# Mutating a minibinder against an AraC/XylS-type protein

The starting design is an 80-residue helical minibinder directed at an HTH AraC/XylS-type domain-containing protein from an Opitutae bacterium, possibly just one domain of it.

Target sequence: MVGIIGTVRPYGDGELKWERDDEIGRAVSFIRKNFRKELAIADLIKVSRLNHRKLHRGFVELFGVAPMQFITRTRIEAACDDLLTTSKKLSDIAKENGFYDQSSFTQHFRRQMGITPLKYRKQKGFNYLNYFI

Starting binder: PTPAERAILRQGRQVLANIRLAAYLLDEAIERALTRPGLSDEKAVEHIEHRVEDFRQFLEAQREGFLAYVRRELERARRQ

The binder's first helix lies against the target's Phe63, Val65 and Phe70, while its second helix and the connecting loop reach the target's Asp81, Asp82, Leu84 and Thr85. All structures and outcomes here are computed, and none has been tested experimentally.

Each variant is made from and compared with the baseline, the best design so far. Mutated residues always belong to the binder.

## Tryptophan in place of Asp27

Q: Asp27 hydrogen-bonds to the target's Trp18 and forms a salt bridge with its Arg32. What does tryptophan do here?

A: Predicted binding is essentially unchanged, and the baseline stays. Tryptophan trades those interactions for contact with the target's Met1, suggesting that they are replaceable.

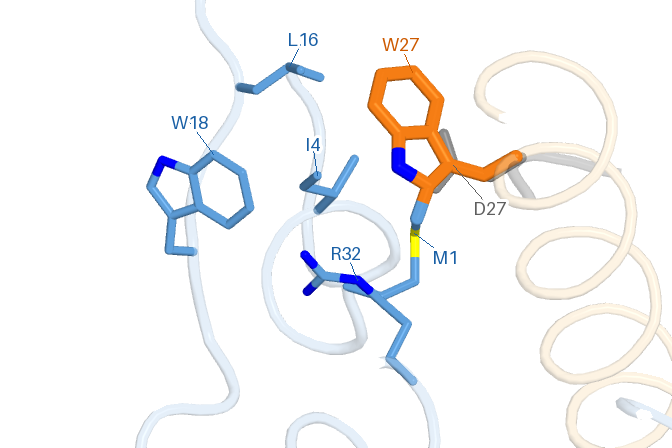
Tryptophan in place of Asp27, with the old side chain gray, the new one orange, and target residues including Met1, Trp18 and Arg32 blue. Each close-up shows one of several predicted models, with close polar atoms joined by dashes; the discussion ignores those that don't recur across predictions.

## Tyrosine in place of Leu34

Q: Leu34, in the first helix, has no consistent partner on the target. How does tyrosine fare?

A: The mutation is computed to be neutral and is not kept. Tyrosine finds no lasting partner either, so its extra size probably goes unused.

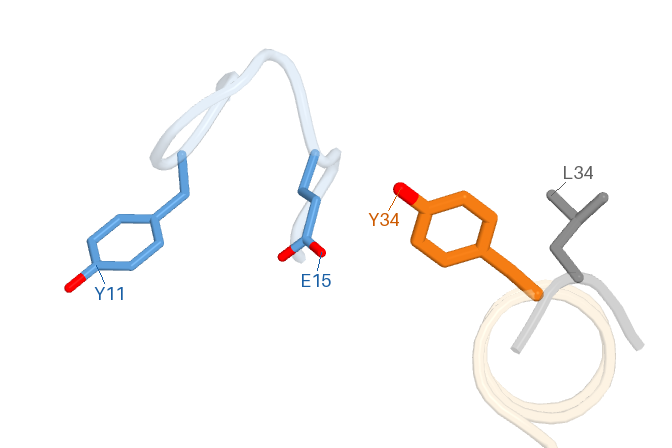
Tyrosine in place of Leu34, with the target's Tyr11 and Glu15.

## Tyrosine in place of Leu21

Q: Leu21 nestles among the target's Phe63, Val65, Phe70 and Arg73. What follows from introducing tyrosine?

A: A large predicted loss follows. Tyrosine keeps those neighbors, reaches the target's Phe132 and hydrogen-bonds to the Phe70 backbone. These contacts do not explain the loss, though a bulky ring with a polar tip may fit this hydrophobic patch poorly.

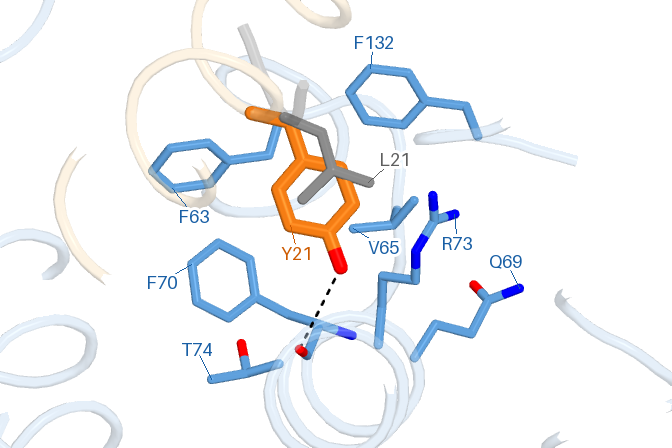
Tyrosine in place of Leu21, with the target's Phe63, Val65, Phe70, Arg73 and Phe132.

## Isoleucine in place of both Tyr24 and Asp27

Q: Tyr24 rests against the target's Val28 and Phe70, and Asp27 engages its Trp18 and Arg32. What if both become isoleucine?

A: The pair is computed to be strongly unfavorable, and the binder cannot be placed reliably. Since position 27 tolerates tryptophan, losing the ring at 24 is the likelier cause, though neither mutation is tested alone.

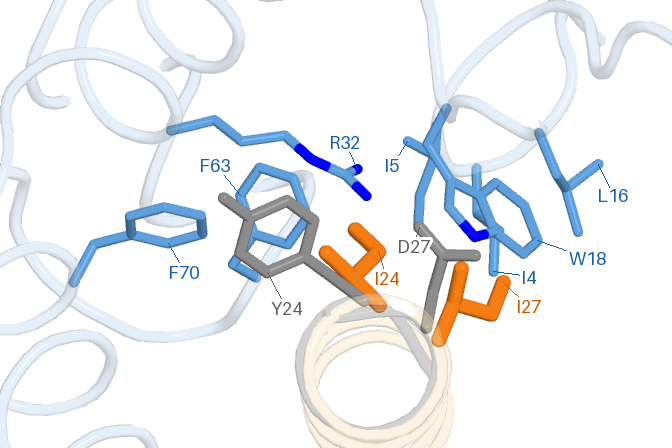
Isoleucine in place of Tyr24 and Asp27, laid onto the baseline's pose beside the target's Trp18, Arg32 and Phe70.

## Glutamate in place of Arg32, asparagine in place of Leu34

Q: The binder's Arg32 touches the target's Ala78 and pairs with Asp81, though it lies near the target's like-charged Arg36. Leu34 has no regular partner. How do glutamate and asparagine fare?

A: They are predicted to diminish binding sharply, leaving the pose uncertain. Glutamate facing the target's Asp81 could turn attraction into repulsion, but asparagine may contribute too.

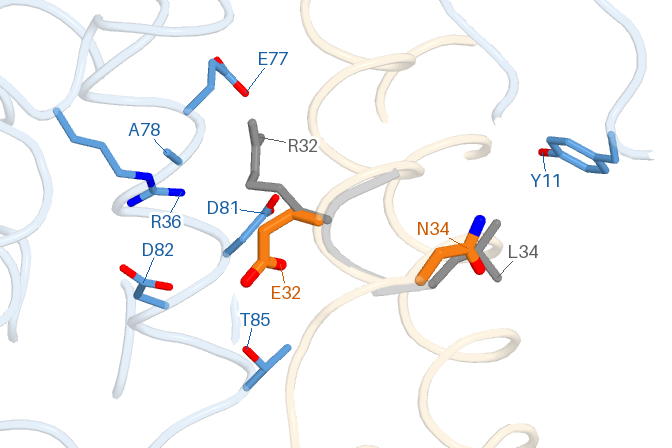
Glutamate in place of Arg32 and asparagine in place of Leu34, laid onto the baseline's pose near the target's Arg36 and Asp81.

## Lysine in place of Arg20

Q: Arg20 lies against the target's Ile4, Leu62 and Phe63 and hydrogen-bonds to the Leu62 backbone. What happens with lysine?

A: The result is a predicted loss. Lysine retains only side-by-side contact with Leu62, without the hydrogen bond. Arginine's broad guanidinium group apparently supplies something that charge alone cannot.

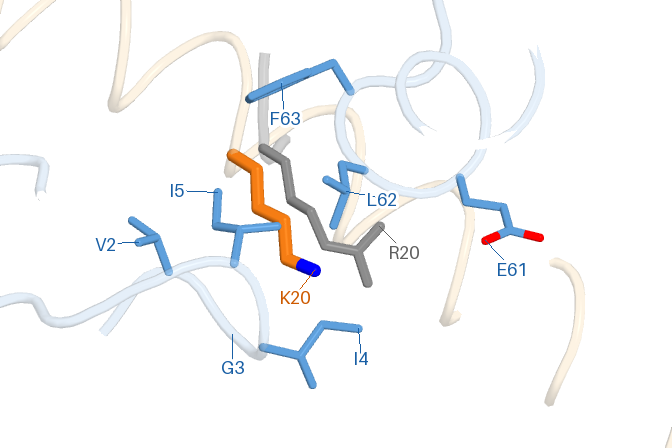
Lysine in place of Arg20, with the target's Ile4, Leu62 and Phe63.

## Phenylalanine in place of both Tyr24 and Gln57

Q: Tyr24 meets the target's Val28 and Phe70, while Gln57, in the second helix, has no persistent contact. What does phenylalanine at both do?

A: This is computed to be unfavorable. Phe24 keeps its neighbors and adds the target's Trp18, and Phe57 meets the target's Tyr128. The added contacts leave the loss unexplained, and neither mutation can be singled out.

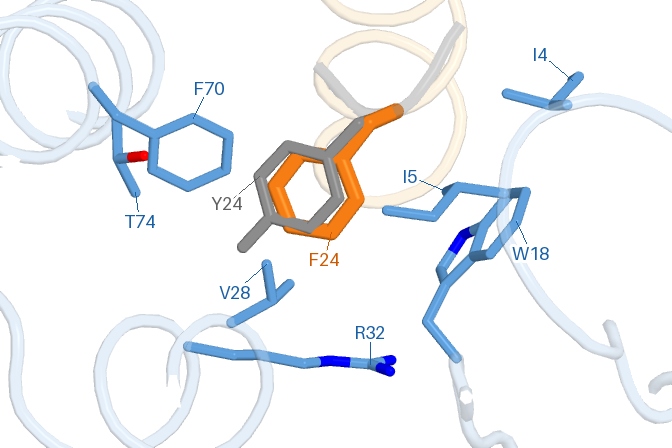
Phenylalanine in place of Tyr24, with the target's Trp18, Val28 and Phe70.

## Glutamate in place of Gln14

Q: Gln14 only grazes the target's Gly64. What is the effect of glutamate?

A: It is predicted to diminish binding. Glutamate holds no contact, the binder's His47 leaves the target's Leu84, and the second helix picks up the target's Leu129 and Phe132. The cause is unclear, although negative charge may be unwelcome here.

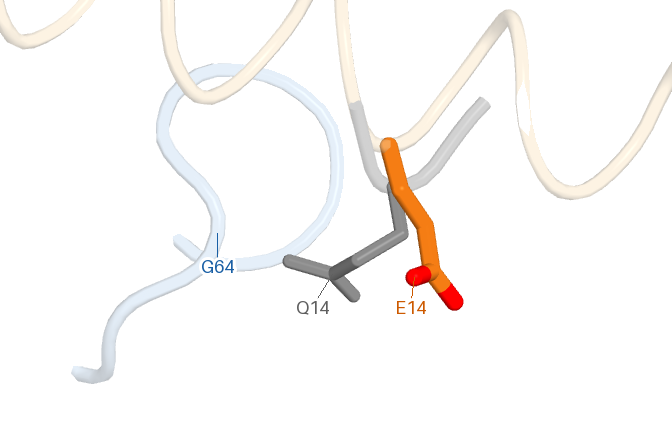
Glutamate in place of Gln14, with the target's Gly64.

## Glutamate in place of Leu21, isoleucine in place of Leu39

Q: Leu21 sits in the target's patch around Phe63 and Phe70, and Leu39, in the loop, brushes its Thr85. How does this variant compare?

A: It shows a large predicted loss, with no dependable pose. Burying a carboxylate among hydrophobic groups is costly, making Glu21 the likelier culprit, though its effect is not isolated.

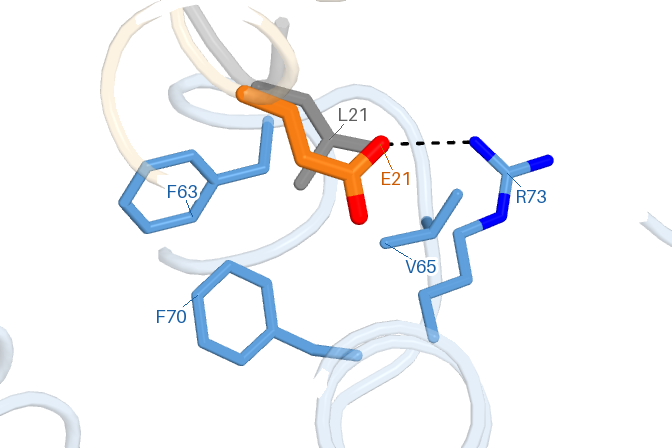
Glutamate in place of Leu21, with the target's Phe63, Val65, Phe70 and Arg73.

## Glutamine in place of Asp27

Q: Asp27 interacts with the target's Trp18 and Arg32. What changes with uncharged glutamine?

A: Predicted binding hardly moves, so the baseline stands. Glutamine leaves both partners and touches the target's Ile4, again suggesting that this salt bridge is dispensable.

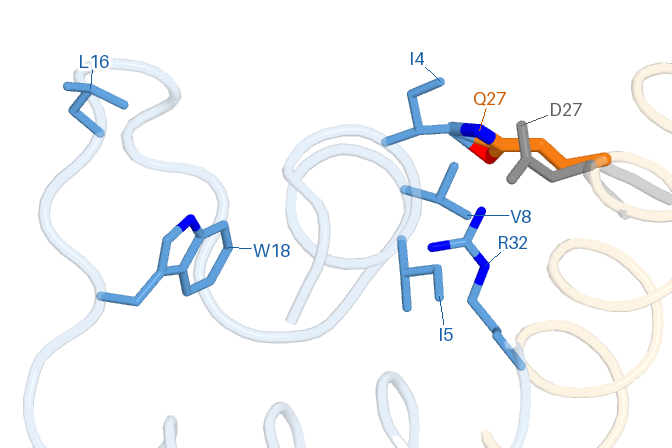
Glutamine in place of Asp27, with the target's Ile4, Trp18 and Arg32.

## Glutamate in place of Asp27, glutamine in place of Arg32

Q: Asp27 engages the target's Trp18 and Arg32, while the binder's Arg32 meets Ala78 and Asp81. What do these mutations do together?

A: They bring a predicted loss. The pose shifts, with Glu27 keeping its salt bridge but leaving Trp18, and Gln32 retaining only Ala78. The target's Asp81 also loses the binder's Arg51 while gaining the binder's Arg36. Disturbing this charge network is a plausible cause, but the mutations' effects cannot be separated.

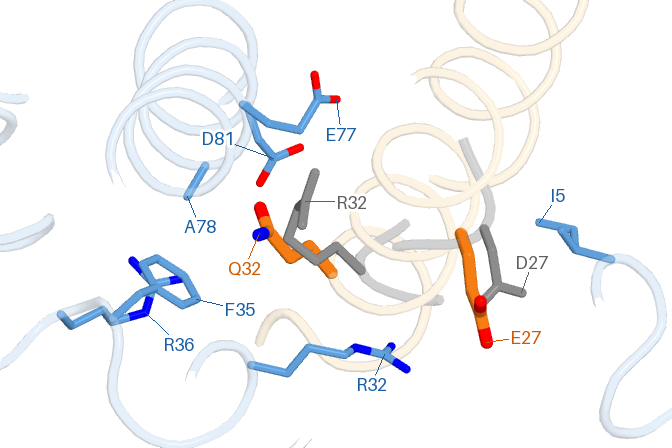
Glutamate in place of Asp27 and glutamine in place of Arg32, with the target's Arg32, Ala78 and Asp81.

## Leucine in place of Arg20, aspartate in place of Tyr24

Q: Arg20 contacts the target's Ile4, Leu62 and Phe63, and Tyr24 its Val28 and Phe70. How do leucine and aspartate perform?

A: The combination is computed to be highly unfavorable, and no trustworthy pose emerges. Leucine's side chain cannot hydrogen-bond, and aspartate puts charge where a ring met hydrophobic surface. Either could be responsible.

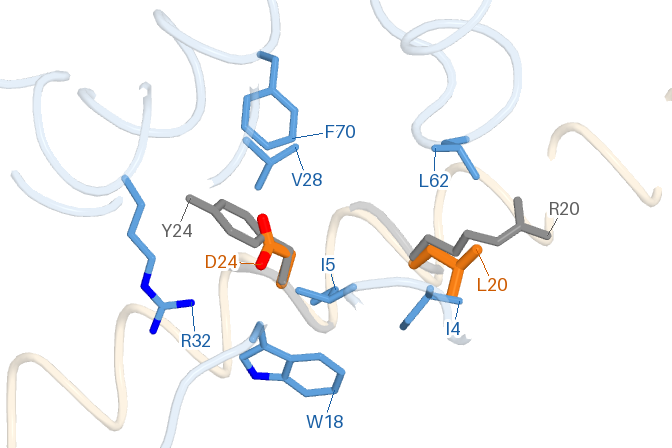
Leucine in place of Arg20 and aspartate in place of Tyr24, laid onto the baseline's pose near the target's Val28, Leu62 and Phe70.

## Lysine in place of Leu25

Q: Leu25 lies along the target's Arg73 and Glu77. What happens when it becomes lysine?

A: Lysine is predicted to diminish binding greatly, and the binder's placement becomes uncertain. Although both neighbors are charged, leucine probably covers their nonpolar stems, whereas lysine could bring positive charge close to Arg73.

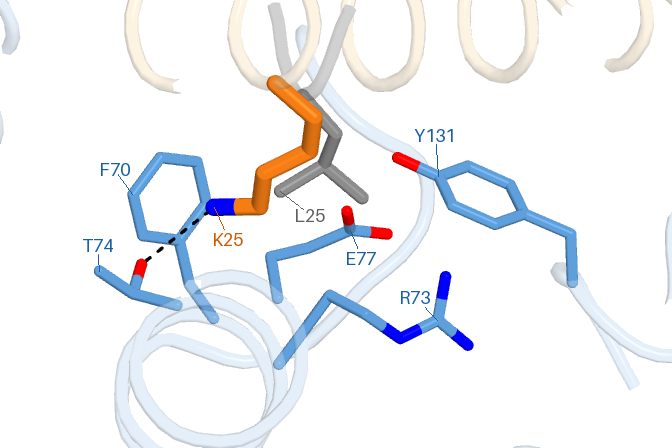
Lysine in place of Leu25, with the target's Arg73 and Glu77.

## Glutamate in place of Ala17, asparagine in place of Glu31

Q: Ala17 sits against the target's Phe63, and Glu31 forms a salt bridge with its Arg32. What comes of changing both?

A: The predicted loss is large, and the complex cannot be modelled with confidence. Glutamate may crowd Phe63, and asparagine removes the charge needed for the salt bridge. Their shares are unknown.

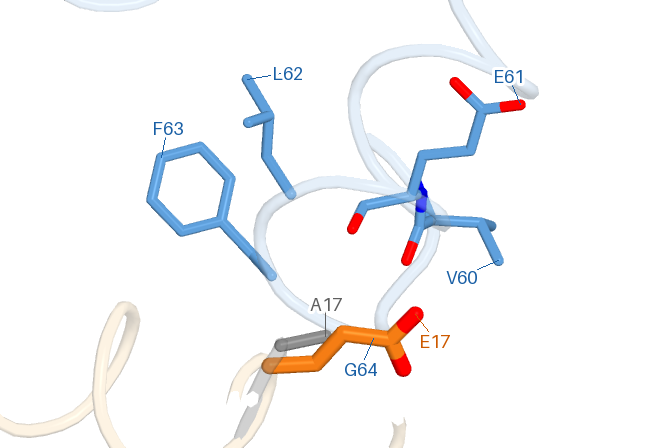
Glutamate in place of Ala17, with the target's Leu62, Phe63 and Gly64.

## Methionine in place of Gln11, glutamine in place of Lys43

Q: Neither Gln11, in the first helix, nor Lys43, in the second, keeps contact with the target. How does this variant fare?

A: It gives a predicted gain and becomes the baseline, carrying both mutations forward. Met11 meets Phe132 in the target's C-terminal tail, while Gln43 finds no partner. Flexible, nonpolar methionine suits an aromatic neighbor and may explain the gain, though it is not tested alone.

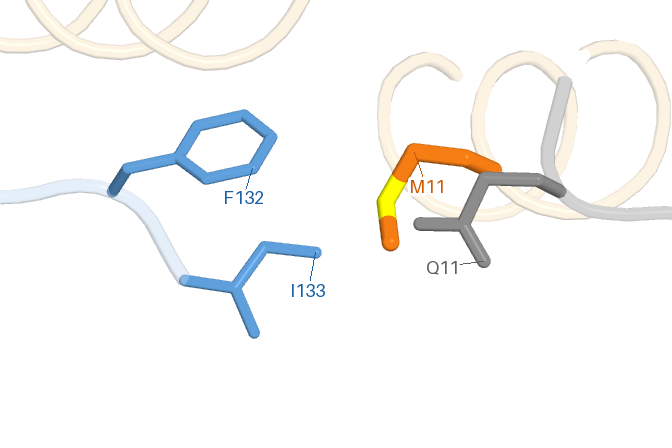
Methionine in place of Gln11, with the target's Phe132 and Ile133.

## Aspartate in place of Asn18, isoleucine in place of Leu25

Q: In this baseline, Asn18 touches the target's Ile133, and Leu25 its Arg73 and Glu77. What do aspartate and isoleucine do?

A: They are computed to be unfavorable and are dropped. Ile25 keeps its neighbors, but Asp18 leaves Ile133 and only skims the target's Phe63. The pose shifts, and the binder's His47 loses the target's Leu84 and Thr85. Either the new charge or isoleucine's branching could unsettle the fit.

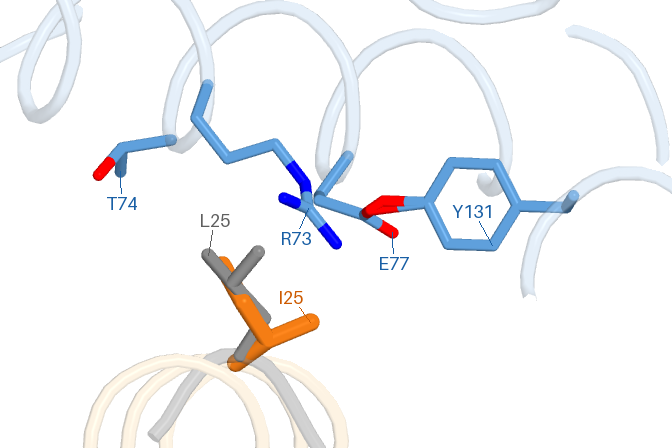
Isoleucine in place of Leu25, with the target's Arg73 and Glu77.

## Serine in place of Ala29

Q: Ala29, in the first helix, makes glancing contact with the target's Asp81. What does serine do?

A: Serine is predicted to boost binding and joins the baseline. It hydrogen-bonds to Asp81, probably helping by supplying a donor with little added bulk. The binder's His50 and Gln57 also gain hydrogen bonds to the target's backbone at Lys124 and Tyr128, while the binder's Arg32 loses one at Glu77.

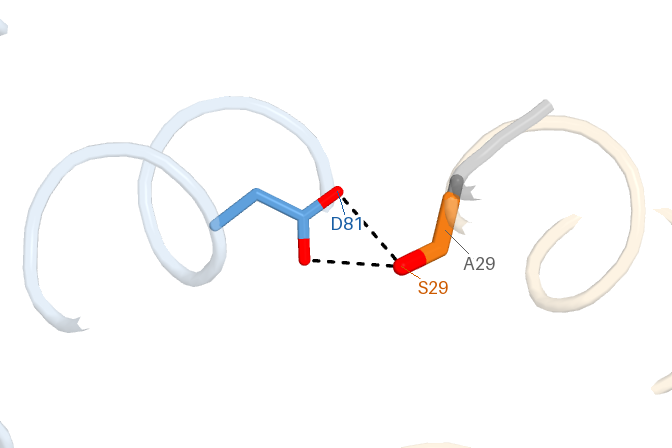
Serine in place of Ala29, with the target's Asp81.

## What this target wants from a binder

The best design has methionine in place of Gln11, serine in place of Ala29 and glutamine in place of Lys43. It shows a large predicted gain over the start, with a confidently modelled interface.

Final binder: PTPAERAILRMGRQVLANIRLAAYLLDESIERALTRPGLSDEQAVEHIEHRVEDFRQFLEAQREGFLAYVRRELERARRQ

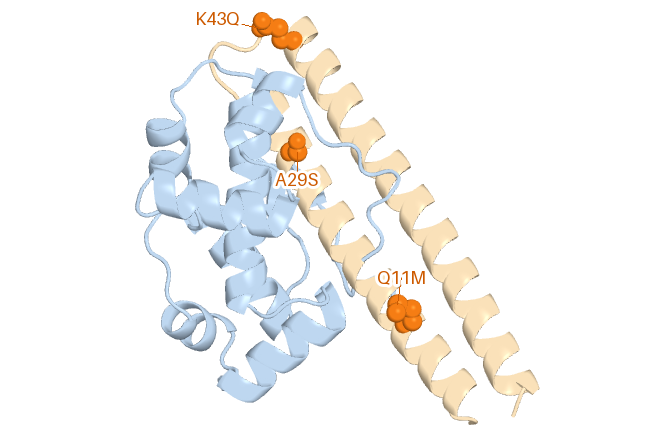
The final complex, with the target pale blue, the binder pale orange and side chains that differ from the start as orange spheres.

The predictions favor a well-fitted hydrophobic face on the first helix: leucine at 21 against the target's Phe63, Val65 and Phe70, and leucine at 25 along its Arg73 and Glu77. Arginine at 20 is preferred to lysine, probably for its wider contact and backbone hydrogen bonding. Small Ala17 and aromatic Tyr24 also look worth keeping, although they are changed only in pairs.

Around the target's acidic Asp81, the predictions favor hydrogen-bond donors and positive charge. Ser29 has the most direct support, alongside the binder's Arg32, His47 and Arg51. The target's tail offers further surface: the binder's Met11 and Val15 meet Phe132 and Ile133, and its second helix runs along Tyr128 to Phe132.

Binder positions 27 and 34 tolerate the single mutations tried. The predictions argue against tyrosine at 21, lysine at 20 or 25, glutamate at 14 and, less directly, acidic residues on the hydrophobic face or opposite Asp81. Extra contacts alone do not ensure a predicted gain.